Nanobody design against a fungal DUF1748-domain-containing protein

The target was a DUF1748-domain-containing protein from fungi, with this sequence: MGILGKAIHLSVDLVLVSTALAGIKRNTGLTPKTEIAGNTEVQGYLGKYLDVGEYVFDSSVGIMNASGYFVRK

The starting nanobody, numbered sequentially along its chain, was: QVQLQESGGGLVQAGGSLRLSCAASGRTDDIRVMGWFRQAPGKEREFVATISWRHGVTYYTDSVKGRFTISRDNAKNTVYLQMNSLKPDDTAVYYCAAFKVTRDSSGKYVLYNYWGQGTQVTVSS

The two are predicted to dock like this:
């Protein structure tokens, strides 16, 4: 697996993880404490990472709402 | 709750450009995502583009990638859709959408869509 392939694989995995965390947050209210990082610059990057997952999750839900192929139960 | 006002639609020749705007007003707290959908005559409404409210991350349907650009101005509560290299197949009513998270009566977080009235885009060949 080349360097490009490894970068693509890691990026997909990171997005899948952050999206799953967003789903957990919406369902349970639980989300990682960014303060654990200790460094405010690193805390900012972790916040942005979690925000990408929420964006992917929320966009998916909104598109699903609009599609007519999903029901709310 | 949230009112969305589109503008910028019109008639344009194939290959031309248009810029759509959508201003959000009312209870705009907790908007997570804004975006654009379109509906051509006799077809179902389809997704075009979304943008995250906080960080400007974007996502596009395949048929518009490289031609359309979604952007935001948070100070004005406004999103834009720059449409370049327009094709007759882009002819549709374009709807602005906002995806907002609220808590329902059971305490669950639920995402609801809010819609504008739509603006007509017509691309002549």

Every structure and every change in binding described here was computed by a model, and none was measured.

The first candidate carried T50D in the binder's CDR2, and it ranked far worse than the start. Thr50 had rested against the target's Tyr55 and hydrogen-bonded to it. With aspartate there, the model could not place the binder reliably. Putting a charge into a close contact can be costly, but no dependable structure was available to test that idea. The start remained the working design.

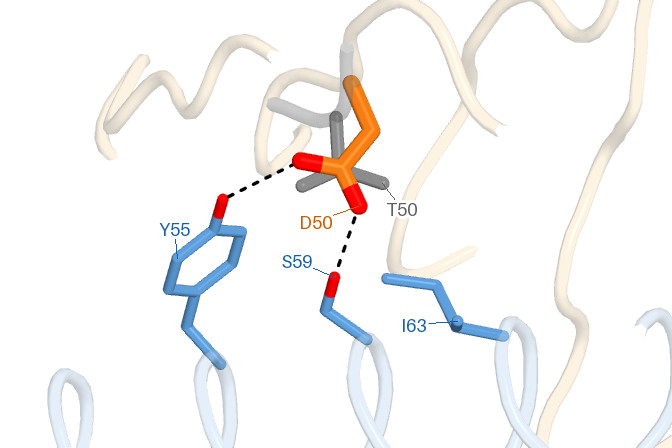
T50D near the target's Tyr55, Ser59 and Ile63, with the old side chain in gray, the new one in orange and target residues in blue. Only one of the repeated predictions is pictured each time, with dashes for its possible hydrogen bonds; the text goes by what most predictions agree on, which may be fewer bonds.

The next candidate paired I51V in CDR2 with Y109D in CDR3, and predicted affinity was essentially unchanged. The binder's Ile51 had only grazed the target's Tyr55, and valine did the same. Its Tyr109 had brushed the target's Arg26, while aspartate found no lasting partner despite its complementary charge. Both positions seemed peripheral, and neither mutation was kept.

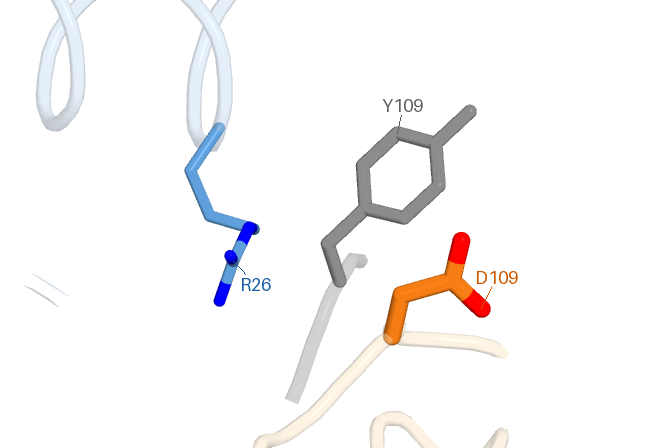
Y109D beside the target's Arg26.

Two CDR3 mutations, V101H and L111M, were together predicted to weaken binding. The binder's Val101 had hardly reached the target's Asp58, whereas histidine hydrogen-bonded to both Asp58 and Arg26 and leaned on the latter. Methionine reproduced Leu111's packing against the target's Asp58 and Val61 and its backbone hydrogen bonds to Asn65 and Arg72. The added contacts did not explain the loss, and the pair was dropped.

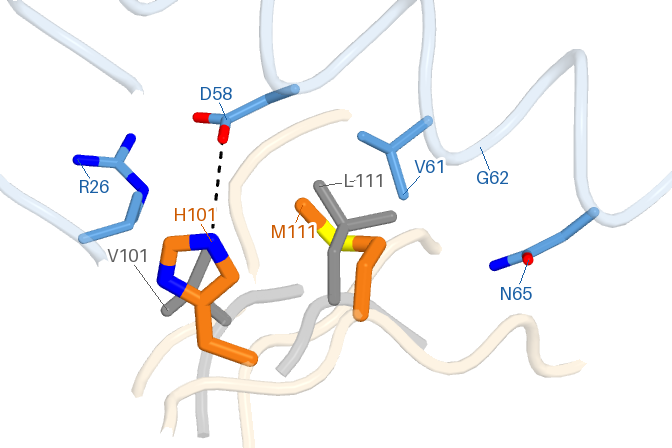
V101H and L111M with the target's Arg26, Asp58, Val61, Gly62 and Asn65.

Combining F99L with N113H, also in CDR3, made predicted affinity much lower. The binder's Phe99 had lain over the target's Ser59 and Gly62, where glycine's lack of a side chain leaves room for a ring to approach the helix. Its Asn113 had packed against the target's Gly62 and Asn65, hydrogen-bonding to the backbone of the first and also to the second. The variant had no trustworthy placement, and either mutation could have been responsible.

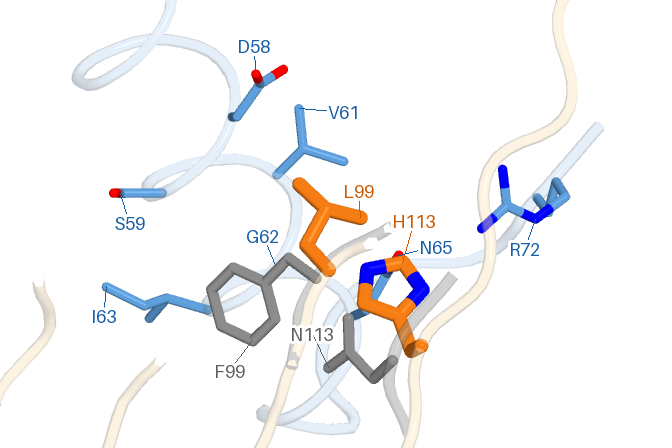
F99L and N113H laid onto the earlier design's pose, near the target's Ser59, Gly62 and Asn65.

With I51L as its partner, F99L ranked far worse than the working design. The model again failed to settle on a binding arrangement. Since the binder's Ile51 had so little contact with the target, suspicion fell on position 99, where leucine might not cover the target's Ser59 and Gly62 as a flat ring had. An effect of Leu51 on the nanobody's own fold remained possible.

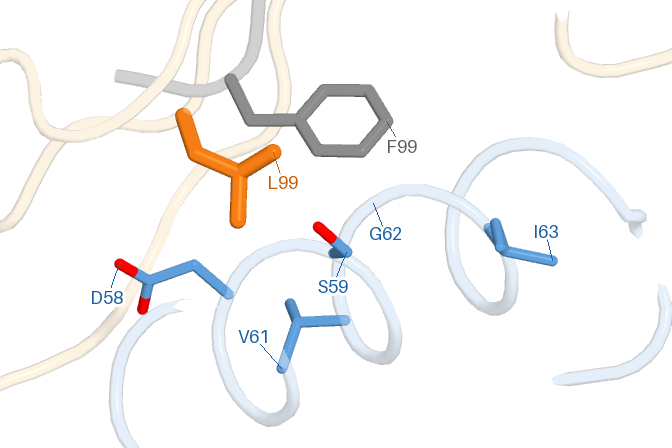
F99L among the target's Asp58, Ser59, Val61, Gly62 and Ile63.

A candidate with S52T and N113A was far inferior by the score. In CDR2, Ser52 had sat against the target's Tyr55, and threonine added a methyl group at that contact. In CDR3, alanine removed the amide with which Asn113 had engaged the target's Gly62 and Asn65. Crowding and lost hydrogen bonds were both plausible causes, but the complex was too uncertain to distinguish them.

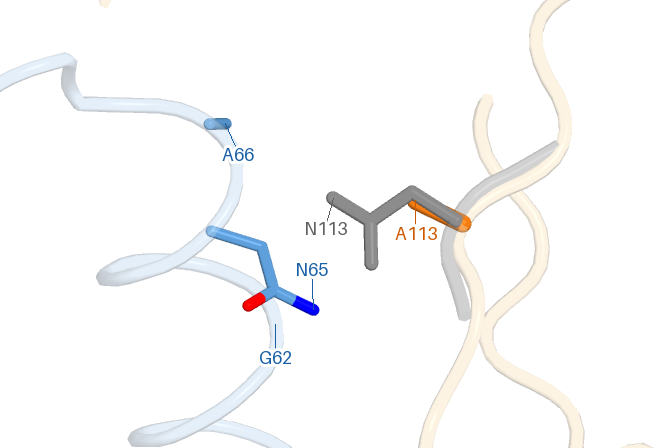
N113A laid onto the earlier design's pose, with the target's Gly62, Asn65 and Ala66.

V57M in CDR2 and L111M in CDR3 were jointly predicted to strengthen binding. The binder's Val57 had touched only the target's Tyr55, while the longer, flexible methionine also reached Asp51 and Val52. Met111 made the same contacts as leucine. Wider coverage of the helix from position 57 was an attractive explanation, although neither mutation was tested alone. This candidate became the working design.

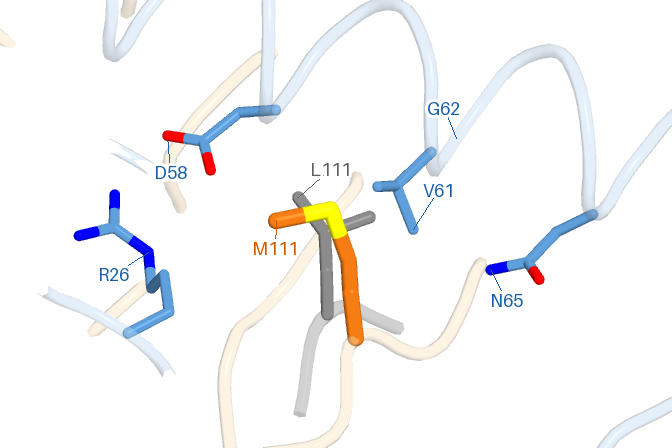
L111M with the target's Arg26, Asp58, Val61, Gly62 and Asn65.

On that background, S52R alone lowered predicted affinity sharply. The binder's small Ser52 had nestled against the target's Tyr55, and with arginine no convincing complex emerged. The target's acidic Asp51, Glu54 and Asp58 might have seemed inviting for a positive charge, but the result suggested that this spot had too little room for a long side chain.

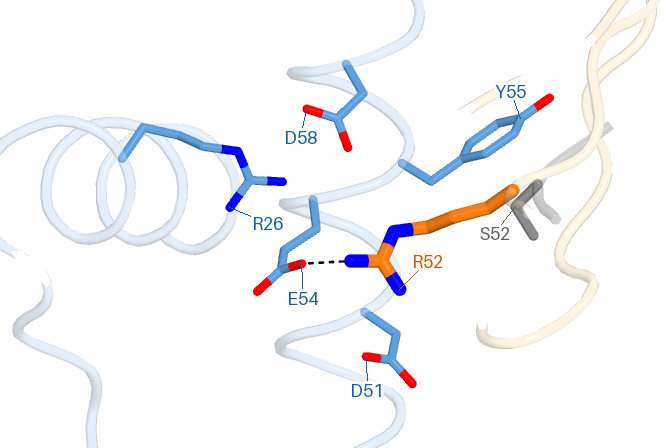
S52R with the target's Arg26, Asp51, Glu54, Tyr55 and Asp58.

Another single mutation, R32Y in CDR1, ranked much worse. The binder's Arg32 had packed against the target's Asp58, and in the starting complex it had formed salt bridges with both Glu54 and Asp58. It also lay near a like charge, the target's Arg26. Tyrosine left the binder's position unresolved, suggesting that attraction to the acidic patch mattered more than relief from that repulsion.

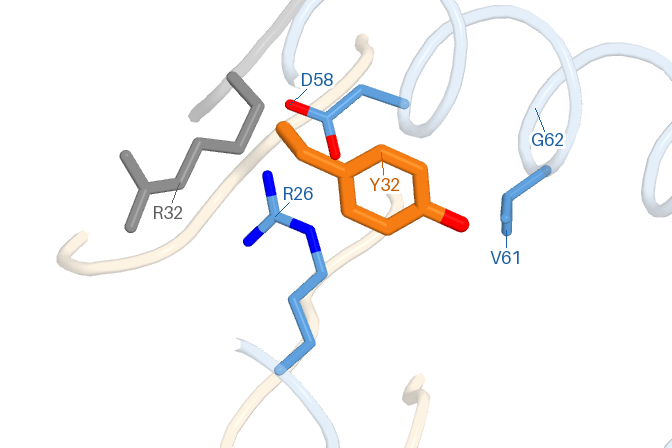
R32Y near the target's Arg26, Asp58, Val61 and Gly62.

Y59G together with F99S was predicted to weaken binding greatly. The binder's Tyr59, in CDR2, had packed on the target's Tyr55 and made a backbone hydrogen bond to it, while Phe99 had covered the target's Ser59 and Gly62. Removing both rings left no reliable model of the complex. Lost packing surface was the likely cause, though it could not be divided between the two sites.

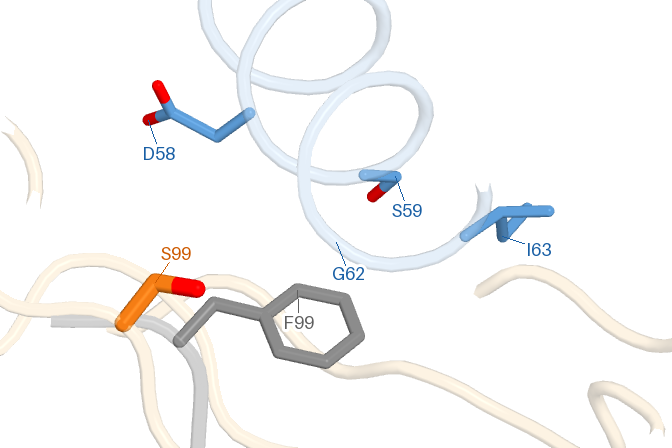
F99S with the target's Asp58, Ser59, Gly62 and Ile63.

T50D then returned, now alongside Met57 and Met111, and predicted affinity was higher. Like threonine, the binder's Asp50 packed against the target's Tyr55 and hydrogen-bonded to it. The backbone bond was gone, but a new hydrogen bond reached the target's Ser59, so the carboxylate appeared well suited to these two hydroxyl-bearing residues. Charge alone therefore could not explain the earlier failure. The methionines may have steadied the interface enough to accommodate aspartate, or the reversal may partly have reflected variability in the prediction. Asp50 joined the working design.

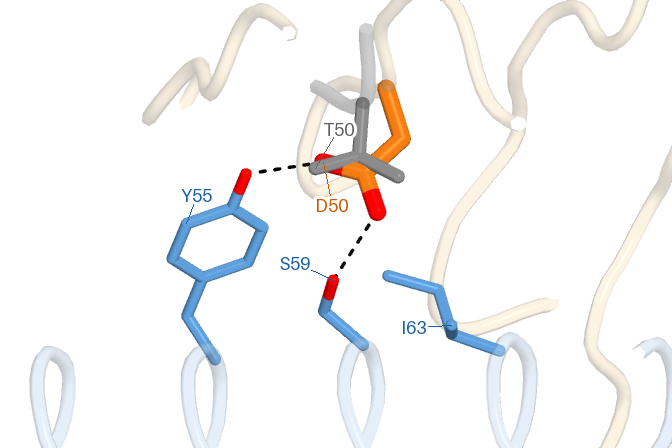
T50D with the target's Tyr55, Ser59 and Ile63.

V33L in CDR1 with H55S in CDR2 proved inferior by the score. The binder's Val33 had packed on the target's Tyr55 and Asp58, whereas leucine met Asp58 and Ser59. Serine nearly lost the contact that the binder's His55 had made with the target's Asp51. Elsewhere, the binder's Arg54 gained salt bridges to the target's Asp51 and Glu54, but Phe99 shifted from the target's Ser59 to Asp58, and Met111 lost its packing. The new charge pairs apparently did not repay the disturbed fit, and the candidate was set aside.

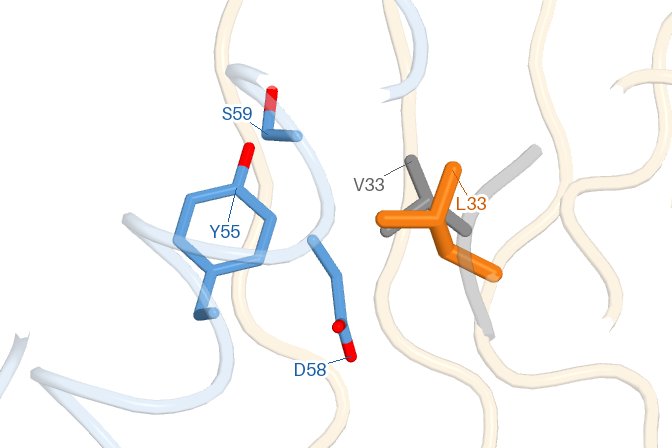
V33L with the target's Tyr55, Asp58 and Ser59.

For S52I with F99D, predicted affinity fell steeply, and the binder could not be positioned with confidence. Isoleucine added branched bulk where the binder's Ser52 had met the target's Tyr55. Aspartate replaced the ring over the target's Ser59 and Gly62 with a negative charge close to Asp58. Either change could reasonably have upset the interface.

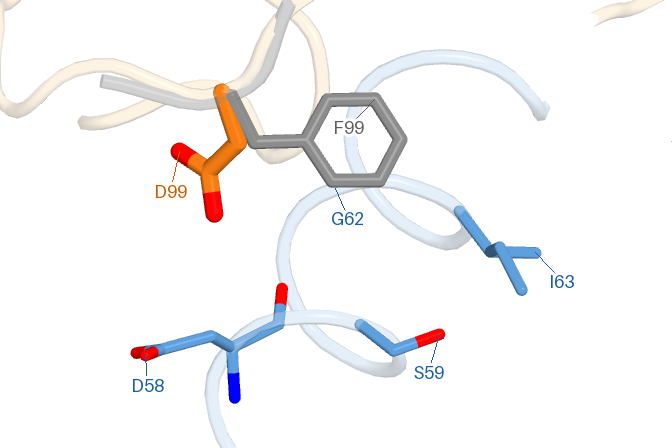
F99D laid onto the earlier design's pose, with the target's Asp58, Ser59, Gly62 and Ile63.

The pairing of F99Y and N113H also ranked far worse. Neither new residue held a steady contact, whereas their predecessors had spanned the target's Ser59, Gly62 and Asn65. The binder also lost Met57's packing on the target's Asp51, Tyr59's packing on its Tyr55 and Met111's backbone bond to its Asn65. Such widespread losses suggested a displaced binder, so keeping an aromatic ring at position 99 was not enough in this combination.

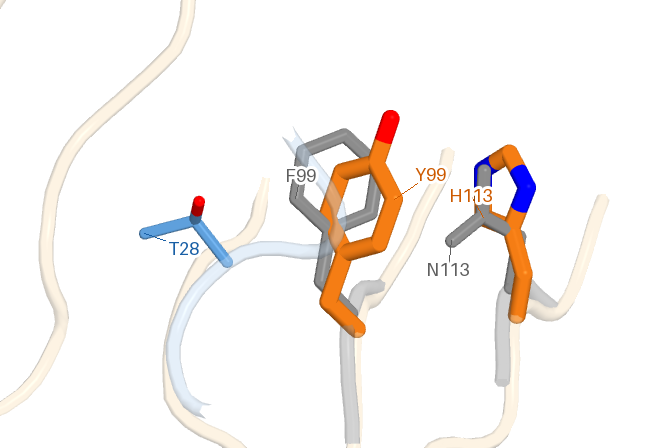
F99Y and N113H, with the old binder laid onto the new pose and the target's Thr28 drawn.

Y112T and N113K, neighbors in CDR3, were predicted to weaken binding substantially. Threonine lost the contact that the binder's Tyr112 had made with the target's Arg72. Lysine still touched the target's Asn65 but made none of Asn113's hydrogen bonds. Although the binder's Tyr109 picked up the target's Lys25, its Arg32, Val33 and Phe99 each lost a packing contact. Changes in this loop seemed to unsettle the wider interface.

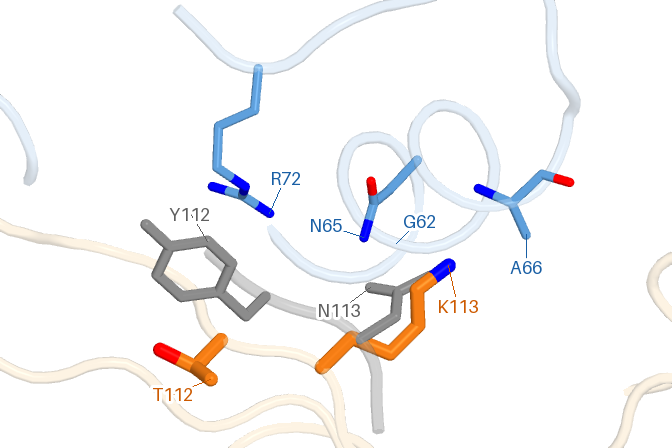
Y112T and N113K with the target's Gly62, Asn65, Ala66 and Arg72.

A candidate bearing R32H and M57I had much lower predicted affinity. Histidine hydrogen-bonded to the target's Arg26 and Asp58 but gave up the salt bridges from the binder's Arg32 to Glu54 and Asp58. Isoleucine kept the target's Val52 and Tyr55 but fell short of Asp51, which methionine had reached. Both losses fitted the earlier evidence for charge at binder position 32 and length at 57, without showing which mattered more.

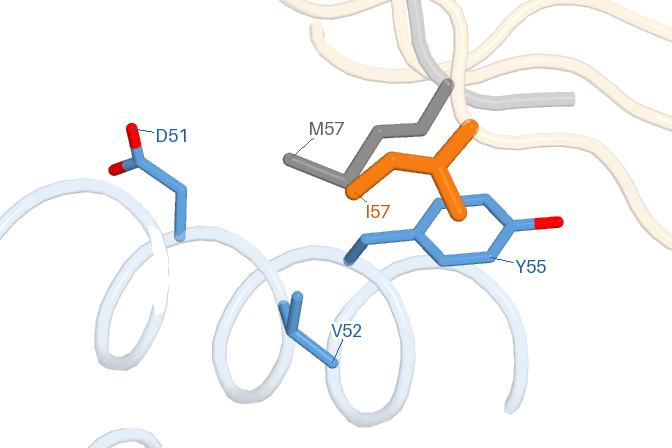
M57I with the target's Asp51, Val52 and Tyr55.

Reverting one methionine with M111L while introducing N113A ranked worse. The binder's Leu111 retained the packing on the target's Asp58 and Val61 and the backbone bond to Arg72, but lost the one to Asn65. Ala113 scarcely reached the target's Asn65 and no longer engaged Gly62, while Phe99 slipped off the target's Ser59. Because leucine had supported the Asn65 bond in the starting design, the missing amide was the likelier cause.

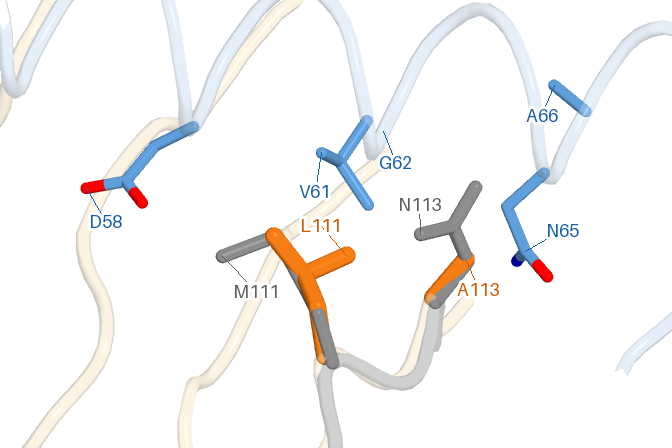
M111L and N113A with the target's Asp58, Val61, Gly62, Asn65 and Ala66.

Y59F and Y112F each removed a hydroxyl group, and the pair was superior by the score. The binder's Phe59 preserved the packing and backbone hydrogen bond to the target's Tyr55, and Phe112 still lay against the target's Arg72. The unchanged contacts did not explain the gain, though shedding hydroxyls with no target partner may have reduced the cost of excluding water. Both mutations entered the working design.

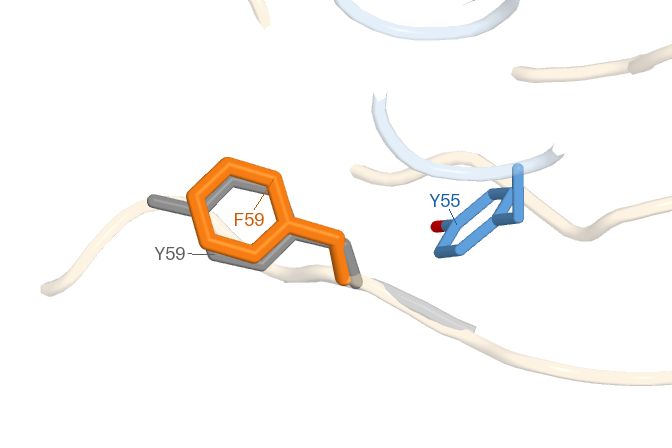
Y59F beside the target's Tyr55.

F99A combined with N113H was predicted to weaken binding severely. Alanine held no stable contact where the binder's Phe99 had covered the target's Ser59 and Gly62. Histidine packed on the target's Val61 and Asn65 without asparagine's hydrogen bonds. The binder's Arg54, Val101 and Tyr109 found new contacts with the target's Asp51, Arg26 and Lys25, respectively, but Arg32 and Val33 lost their packing on the target's Asp58, and Phe59 on its Tyr55. Gains at the margins apparently could not replace the central fit.

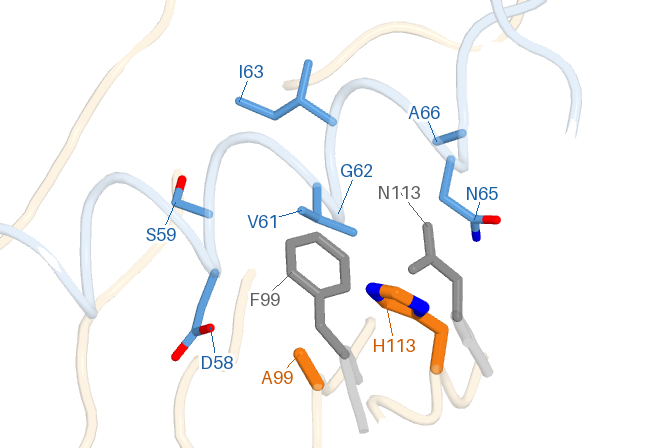
F99A and N113H near the target's Ser59, Val61, Gly62 and Asn65.

The best design overall thus carried T50D, V57M, Y59F, L111M and Y112F. It ranked far better than the start and had a confidently predicted interface. Its sequence was: QVQLQESGGGLVQAGGSLRLSCAASGRTDDIRVMGWFRQAPGKEREFVADISWRHGMTFYTDSVKGRFTISRDNAKNTVYLQMNSLKPDDTAVYYCAAFKVTRDSSGKYVMFNYWGQGTQVTVSS

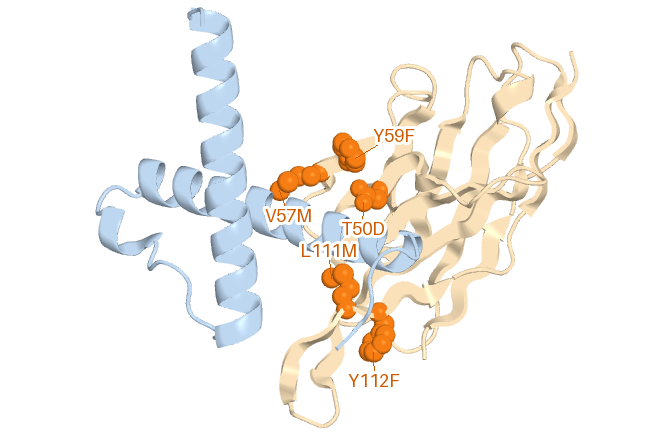
The whole final complex, with the target in pale blue, the binder in pale orange and side chains that differ from the start as orange spheres.

Taken together, the predictions favored a binder fitted closely along the target's helix from Asp51 to Ala66. Around the target's Tyr55, they favored a small serine at binder position 52, a long methionine at 57 and a phenylalanine at 59, with Val33 alongside and His55 against the target's Asp51. Aspartate at binder position 50 linked the target's Tyr55 and Ser59, but helped only once both methionines were present. The target's Glu54 and Asp58 were best met by the positive charge of Arg32.

Farther along, the predictions favored the ring of Phe99 over the target's Ser59 and Gly62, and the amide of Asn113 against its Gly62 and Asn65. Every candidate that altered either ranked worse, although always with a second mutation present. The binder's Met111 supplied hydrophobic packing on the target's Asp58 and Val61, and Phe112 placed a ring against its Arg72. The framework residues Phe37, Phe47 and Trp115 covered the target's Ile63 and Ala66, with Arg45 bonding to the Ala66 backbone, though none was varied.

The changes to avoid, according to these predictions, were enlarging the binder's Ser52, removing the charge of Arg32, replacing Phe99 or Asn113, and trading central packing for extra polar contacts at the edge.